The binder covers a mixed surface on a CYTH domain protein from Eubacteriales: strands bearing lysine and arginine, loops presenting a tyrosine and a phenylalanine, and a polar loop leading into a helix. The binder is a 63-residue miniprotein with three helices.

Target sequence, possibly one domain of the full protein: MSTHLETEFKILIEKNTYQKMLLAFQSVHGAPIVQTNEYFQDRQGILKAHYCSLRIRHLDGTYELTLKKPQGFAKLEFNQMLDADTYQKFKQKVSFPSPVLDELAKEGVHIQDLEAITTLTTTRYTFPYANGTLFLDANRYGKHQDYEVEFEVDNEAEGRLIFQDLMHTYGYSYQQNCPAKMTRALQALD

Starting binder: MSELDREFYEQFLELAREAERNGEEITRSTFRQLFNSVTDDDDPWLEPIMQLAMDAYLEEQAQ

In silico complex, binder last:
Amino acid sequence: MSTHLETEFKILIEKNTYQKMLLAFQSVHGAPIVQTNEYFQDRQGILKAHYCSLRIRHLDGTYELTLKKPQGFAKLEFNQMLDADTYQKFKQKVSFPSPVLDELAKEGVHIQDLEAITTLTTTRYTFPYANGTLFLDANRYGKHQDYEVEFEVDNEAEGRLIFQDLMHTYGYSYQQNCPAKMTRALQALD
Amino acid sequence: MSELDREFYEQFLELAREAERNGEEITRSTFRQLFNSVTDDDDPWLEPIMQLAMDAYLEEQAQ
């Protein structure tokens, strides 16, 4: 079995640390990117039971509809960029020509069955750091706000040591990646 | 338990066994690292199955 190893390290941090790091890197970061994911489920729970996820990602005035279906740990990914009119059709549960809706139908799910379950908005600052890329994320979902540091590198062993050293200077002992943002957003609904 | 649930459960156990065969010590921390290495932000439904597999693996190790 071929395992796709993550080359990213990530932990949750306190707001005060987020602000300190943002200030410390202000000379090298650009304008933040703001991304909002709307997550959807069908009323019967079929998507959850089949380990499928459905979202619309809002980024830079675009809308991207994405369905992911499992195939072992690999994911079959079906993407469609929506213009504003088609996005409104989706929100009004009006069907349109869509390879994503076709794949949903194969799971037994139709557009009229869908309900928005949560949204996740991330404000992301990006910095070059060492041999990789550092991200500072402020995340909002429901009534919650959290902050996250991510570090992406090509070399896992070197990257782990670099990330551990960096976070240690801010008082954090990195041991493992925090749960995914979507997982945290869904858990907050409980 | 669905057949798909069992398939993922077994895959998480095998991921841990493979890592241990390659010399990695398996703890709750390293098990979660393995989980995160094969999942992404859009895999929210796998967390409960991962937790069950992790608990079972570590209990078996304690015997």

All structures and binding changes described here are computational predictions, not experimental observations. Each mutant is made from the running best, initially the starting binder, and mutations always refer to binder residues.

## Mutant 1: Glu47Asn

Glu47, in helix 3, has no steady contact with the target. The binder with Glu47Asn is predicted to underperform the running best by a wide margin. It cannot be placed reliably on the target, and the contacts do not explain why. Asparagine's poorer helix-forming tendency may contribute.

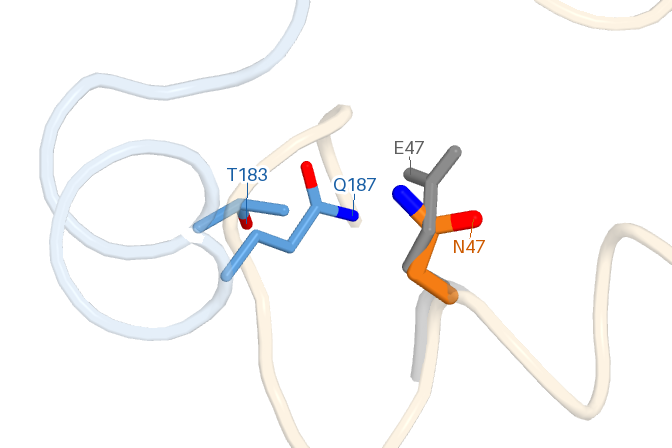
Glu47Asn overlaid on the earlier pose near target Thr183 and Gln187, with the old side chain gray, the new one orange and target residues blue. The close-ups each come from a single predicted structure, whose polar contacts are dashed; the description keeps to bonds found in a majority of the models.

## Mutant 2: Trp45Phe

Trp45, in helix 3, lies against target Lys48, Tyr51 and Leu186 and hydrogen-bonds to the backbone of Cys52. For Trp45Phe, the modelled interface binds worse. No dependable pose emerges, plausibly because phenylalanine fills less space and lacks the indole NH that can donate a hydrogen bond.

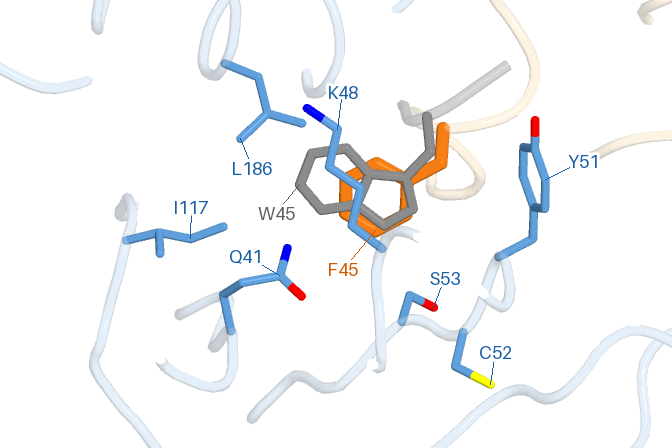
Trp45Phe among target Lys48, Tyr51, Cys52 and Leu186.

## Mutant 3: Leu4Met/Phe12Gly

In helix 1, Leu4 touches target His50 and Tyr51, and Phe12 touches Phe73. The predicted verdict on Leu4Met/Phe12Gly is that it destabilizes binding. The binder's placement becomes uncertain. Glycine removes an aromatic contact and may loosen the helix, though neither mutation is tested alone.

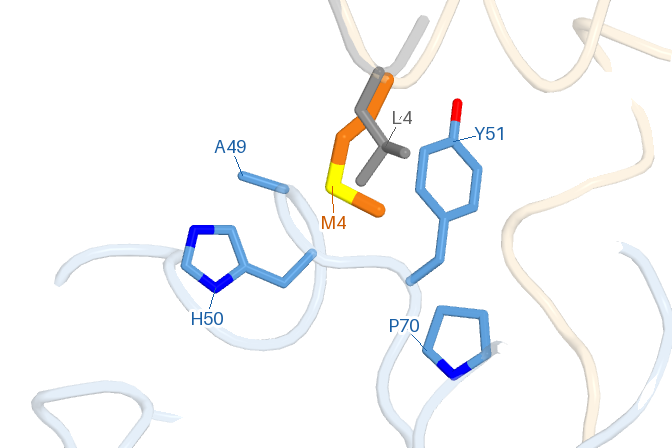
Leu4Met beside target His50 and Tyr51.

## Mutant 4: Leu46Pro

Leu46, in helix 3, rests on target Tyr51. With Leu46Pro, predicted binding falls far below the running best. No clear binding mode remains. Proline lacks a backbone NH and may distort the turn that also presents binder Trp45.

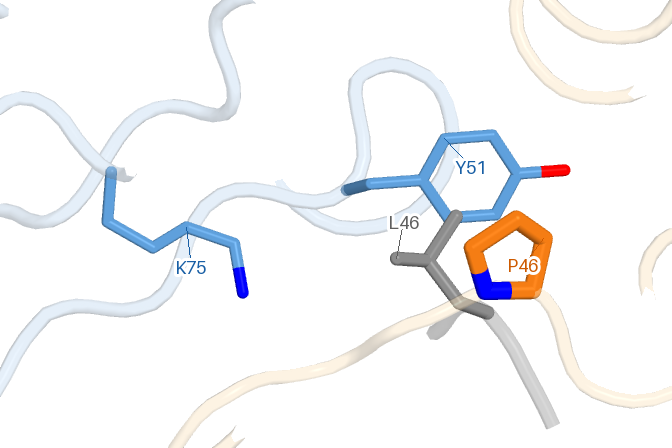
Leu46Pro with target Tyr51 and Lys75.

## Mutant 5: Arg28Lys/Asp40Asn

Arg28, in helix 2, grazes target Gln176, while loop residue Asp40 forms a salt bridge with target Lys68. The Arg28Lys/Asp40Asn interface is computed to bind worse. Its geometry is unresolved. Neutralizing Asp40 is a plausible cause, but the two effects cannot be separated.

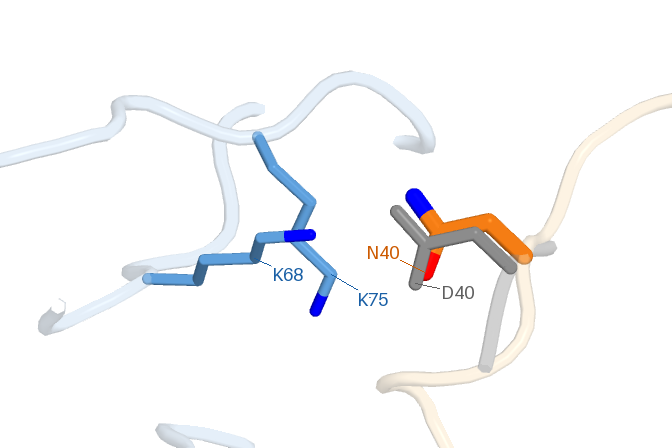
Asp40Asn near target Lys68 and Lys75.

## Mutant 6: Asp5Glu

Asp5, in helix 1, hydrogen-bonds to target Tyr51. Asp5Glu is predicted to be strongly destabilizing for binding. The mutant has no trustworthy pose. Since the charge is unchanged, side-chain reach may be what matters.

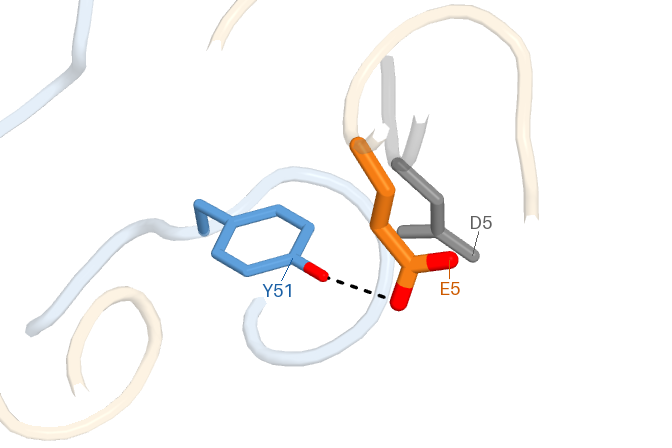
Asp5Glu beside target Tyr51.

## Mutant 7: Asn36Asp

Asn36, in helix 2, sits against target Asn177. The binder with Asn36Asp is predicted to outbind the running best and takes its place.

Asp36 hydrogen-bonds to Asn177, although it lies near the like charge of target Glu8. Binder Ser29 gains a hydrogen bond to target Arg160, Gln33 gains one to the Glu8 backbone, and Arg32 meets Asn177, while Ser37 leaves target Leu5. Better seating of helix 2 probably outweighs the repulsion.

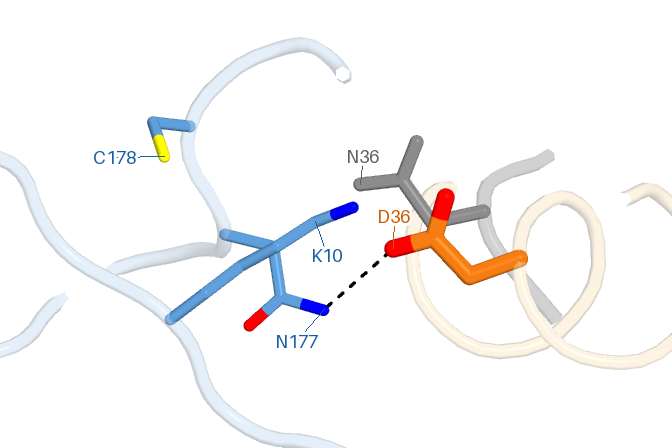
Asn36Asp with target Lys10, Asn177 and Cys178.

## Mutant 8: Asp42Phe/Trp45Gln

Loop residue Asp42 forms salt bridges with target Arg55 and Lys68 and hydrogen bonds with Tyr39 and Ser53. Trp45 now touches target Ile117 as well as its earlier partners. For Asp42Phe/Trp45Gln, modelled binding is far worse. No convincing complex forms, perhaps because a charged site receives a nonpolar ring while a largely nonpolar site loses one.

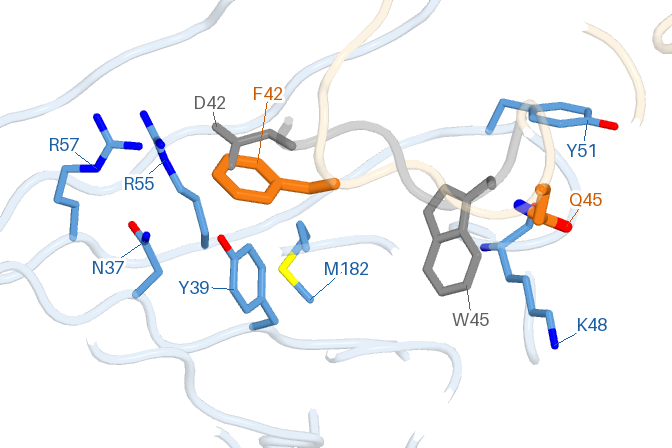
Asp42Phe/Trp45Gln among target Tyr39, Lys48, Tyr51 and Arg55.

## Mutant 9: Leu4Ala/Pro44Ala

Leu4 contacts target His50 and Tyr51, and Pro44, at the start of helix 3, contacts target Met182 and Leu186. The computed verdict on Leu4Ala/Pro44Ala is that it stabilizes binding, so both mutations join Asn36Asp in the running best.

Ala4 keeps Tyr51, and Ala44 lies against Met182 and Thr183. Binder Leu15 reaches target Phe73, while Glu24 approaches the like charge of target Glu156. Asp5 loses packing against Tyr51 but keeps its hydrogen bond, and Asp42 loses its backbone bond to Ser53. Smaller side chains may let the helices settle more favorably, but neither alanine can be credited alone.

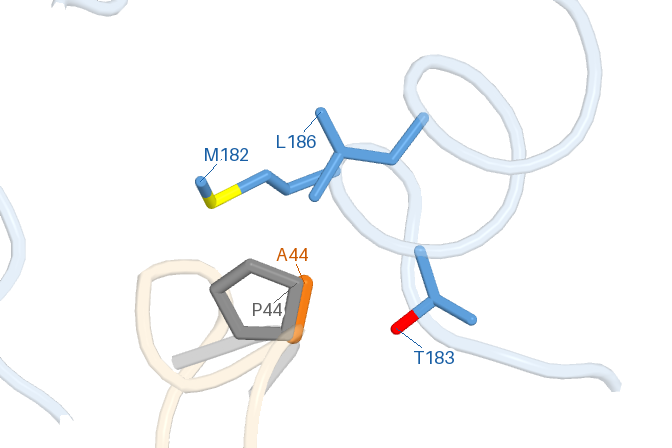
Pro44Ala with target Met182, Thr183 and Leu186.

## Mutant 10: Asp40Tyr/Asp42Val

Both loop aspartates pair with target Lys68, and Asp42 also engages Arg55 and Tyr39. The binder with Asp40Tyr/Asp42Val is expected to underperform the running best severely.

The pose shifts. Tyr40 hydrogen-bonds to the target Tyr51 backbone and lies along Lys68 and Lys75, Val42 touches Tyr51, and binder Ser29 loses its hydrogen bonds. The new contacts apparently cannot replace the salt bridges.

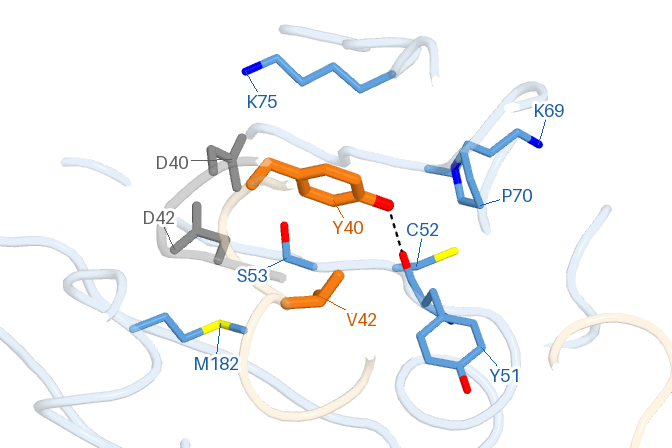
Asp40Tyr/Asp42Val near target Tyr51, Ser53 and Lys75, with the old binder overlaid on the new pose.

## Mutant 11: Ser29Glu/Asp41Gln

Ser29, in helix 2, hydrogen-bonds to target Arg160 and the Gln175 backbone and touches Gln176. Loop residue Asp41 only brushes target Tyr39 and Ala180 through Met182. The Ser29Glu/Asp41Gln interface is predicted to bind worse. Glu29 retains only Gln176, and Gln41 remains peripheral. The lost serine bonds are a likely cost, although that mutation is not isolated.

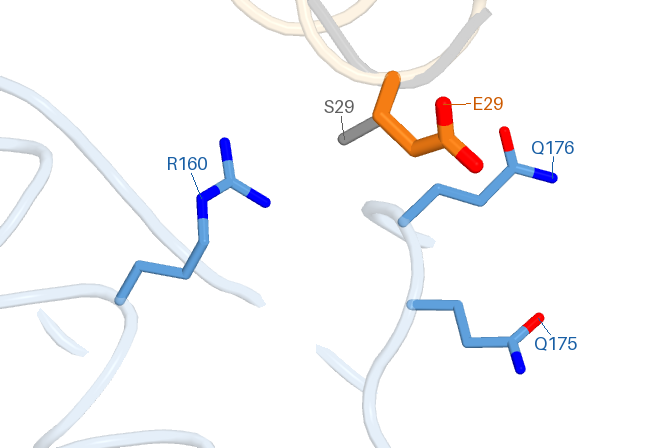
Ser29Glu with target Arg160, Gln175 and Gln176.

## Mutant 12: Asp5Glu/Asp43Leu

Asp5 bonds to target Tyr51, and loop residue Asp43 pairs with target Lys75. Asp5Glu/Asp43Leu is computed to destabilize binding greatly. Its position on the target is uncertain. Leucine cannot form the salt bridge, but Asp5Glu is already damaging alone, so the cost of Asp43Leu is unknown.

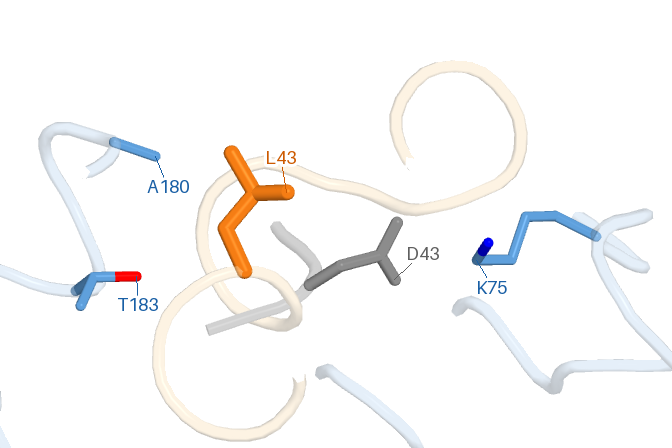
Asp43Leu overlaid on the earlier pose near target Lys75, Ala180 and Thr183.

## Mutant 13: Gln33His/Ile49Trp

Gln33, in helix 2, touches target Phe9 and hydrogen-bonds to Asn177 and the Glu8 backbone. Ile49, in helix 3, touches target Tyr51. With Gln33His/Ile49Trp, the binder trails far behind the running best in predicted binding. No reliable pose is found. Tryptophan may crowd Tyr51, histidine may fit poorly, or both.

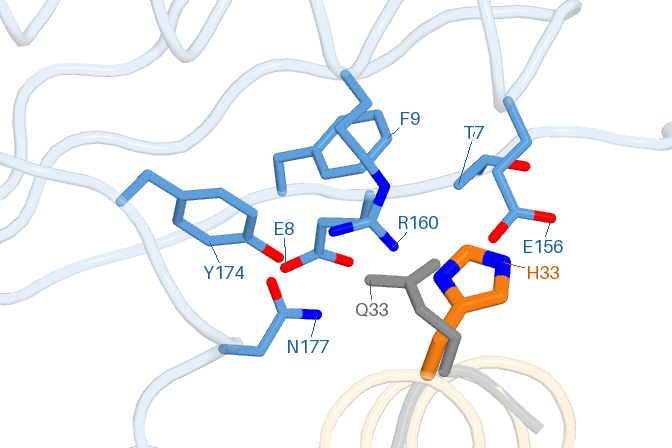
Gln33His overlaid on the earlier pose near target Glu8, Phe9 and Asn177.

## Mutant 14: Asp41Pro

Asp41 has only glancing target contacts but lies between binder Asp40 and Asp42. For Asp41Pro, the modelled interface binds far worse. Pro41 skims target Met182, and Asp42 loses its packing against target Arg55. That small change hardly explains the drop, but proline may restrict a loop shape the neighboring aspartates need.

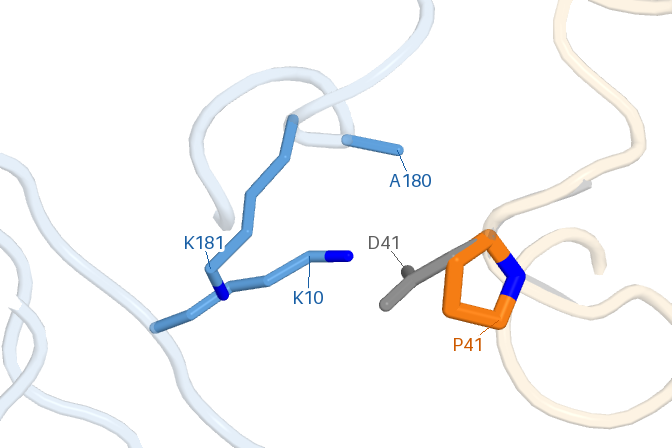
Asp41Pro near target Lys10, Ala180 and Lys181.

## Mutant 15: Asp5His/Asp42Glu

Asp5 bonds to target Tyr51, while Asp42 engages target Tyr39, Arg55 and Lys68. The predicted effect of Asp5His/Asp42Glu on binding is strongly destabilizing.

Yet His5 keeps the hydrogen bond and adds packing, and Glu42 keeps its partners while adding target Met182 and a salt bridge with Arg57. Binder Phe8, however, loses target Tyr51 and Pro70. Either larger side chain may displace helix 1, costing more than the local gains return.

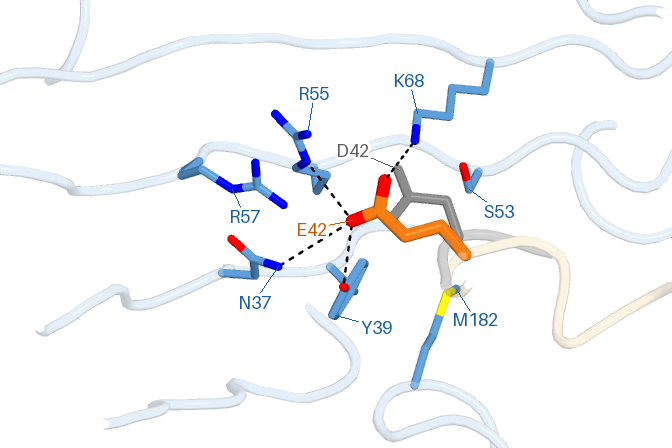
Asp42Glu among target Tyr39, Arg55, Arg57 and Lys68.

## Mutant 16: Gln33Met

Gln33 rests on target Phe9 and bonds to Asn177 and the Glu8 backbone. The binder with Gln33Met roughly matches the running best in predicted binding and is not carried forward. Met33 keeps only Phe9, suggesting that the hydrogen bonds add little net benefit or that nonpolar packing compensates.

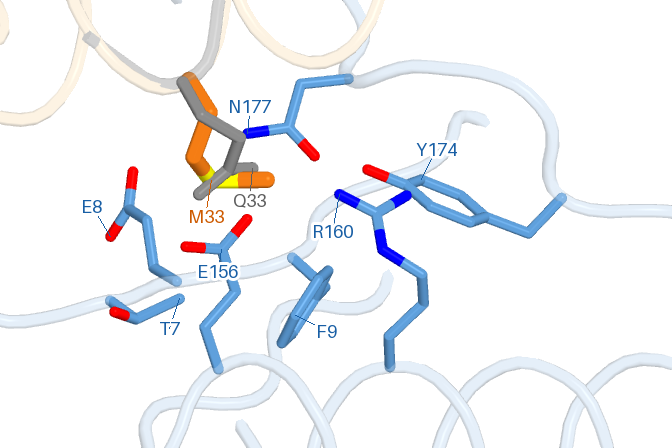
Gln33Met with target Glu8, Phe9 and Asn177.

## Mutant 17: Asp41Glu

Asp41 lies at the fringe of target Tyr39 and Ala180 through Met182. The Asp41Glu interface is expected to bind about the same, so the running best stands. Glu41 reaches salt bridges with target Arg55 and Arg57, whose benefit may be offset by desolvating and ordering the longer side chain.

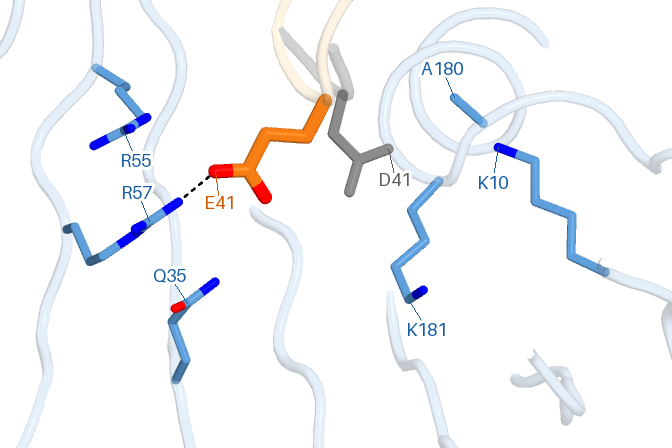
Asp41Glu near target Lys10, Arg55 and Arg57.

## The overall best design

The best design is mutant 9, carrying Leu4Ala/Asn36Asp/Pro44Ala. It is predicted to bind far better than the starting binder, with a confidently modelled interface.

Final sequence: MSEADREFYEQFLELAREAERNGEEITRSTFRQLFDSVTDDDDAWLEPIMQLAMDAYLEEQAQ

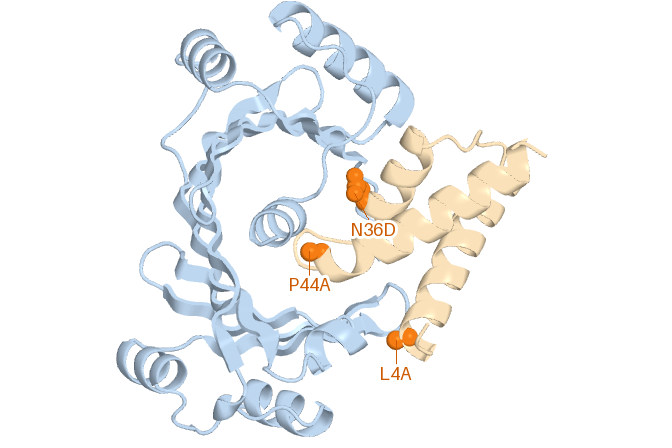
The final complex, with the target pale blue, the binder pale orange and the Leu4Ala/Asn36Asp/Pro44Ala side chains as orange spheres.

## What this target wants

The predictions favor nonpolar packing around two target aromatics. Binder Ala4, Phe8, Trp45, Leu46 and Ile49 surround Tyr51, while Phe8, Phe12, Leu15 and Val38 cover Phe73. Tryptophan is preferred to phenylalanine at binder position 45, and aspartate to glutamate at 5. Alanines at 4 and 44 are favored as a pair.

Opposite target Arg55, Lys68 and Lys75, the predictions favor an acidic loop with Asp40, Asp42 and Asp43, although these are only ever replaced in double mutants. Along helix 2, they favor Asp36 bonding to target Asn177 and probably a small hydrogen-bonding residue at 29. Position 33 tolerates methionine, and 41 tolerates glutamate.

The predictions argue against proline at 41 or 46 and, less directly, against glycine at 12, extra bulk at 49 and removing the loop's charges. Extra salt bridges alone do not improve predicted binding here, so a new contact is best weighed against the packing it may disturb.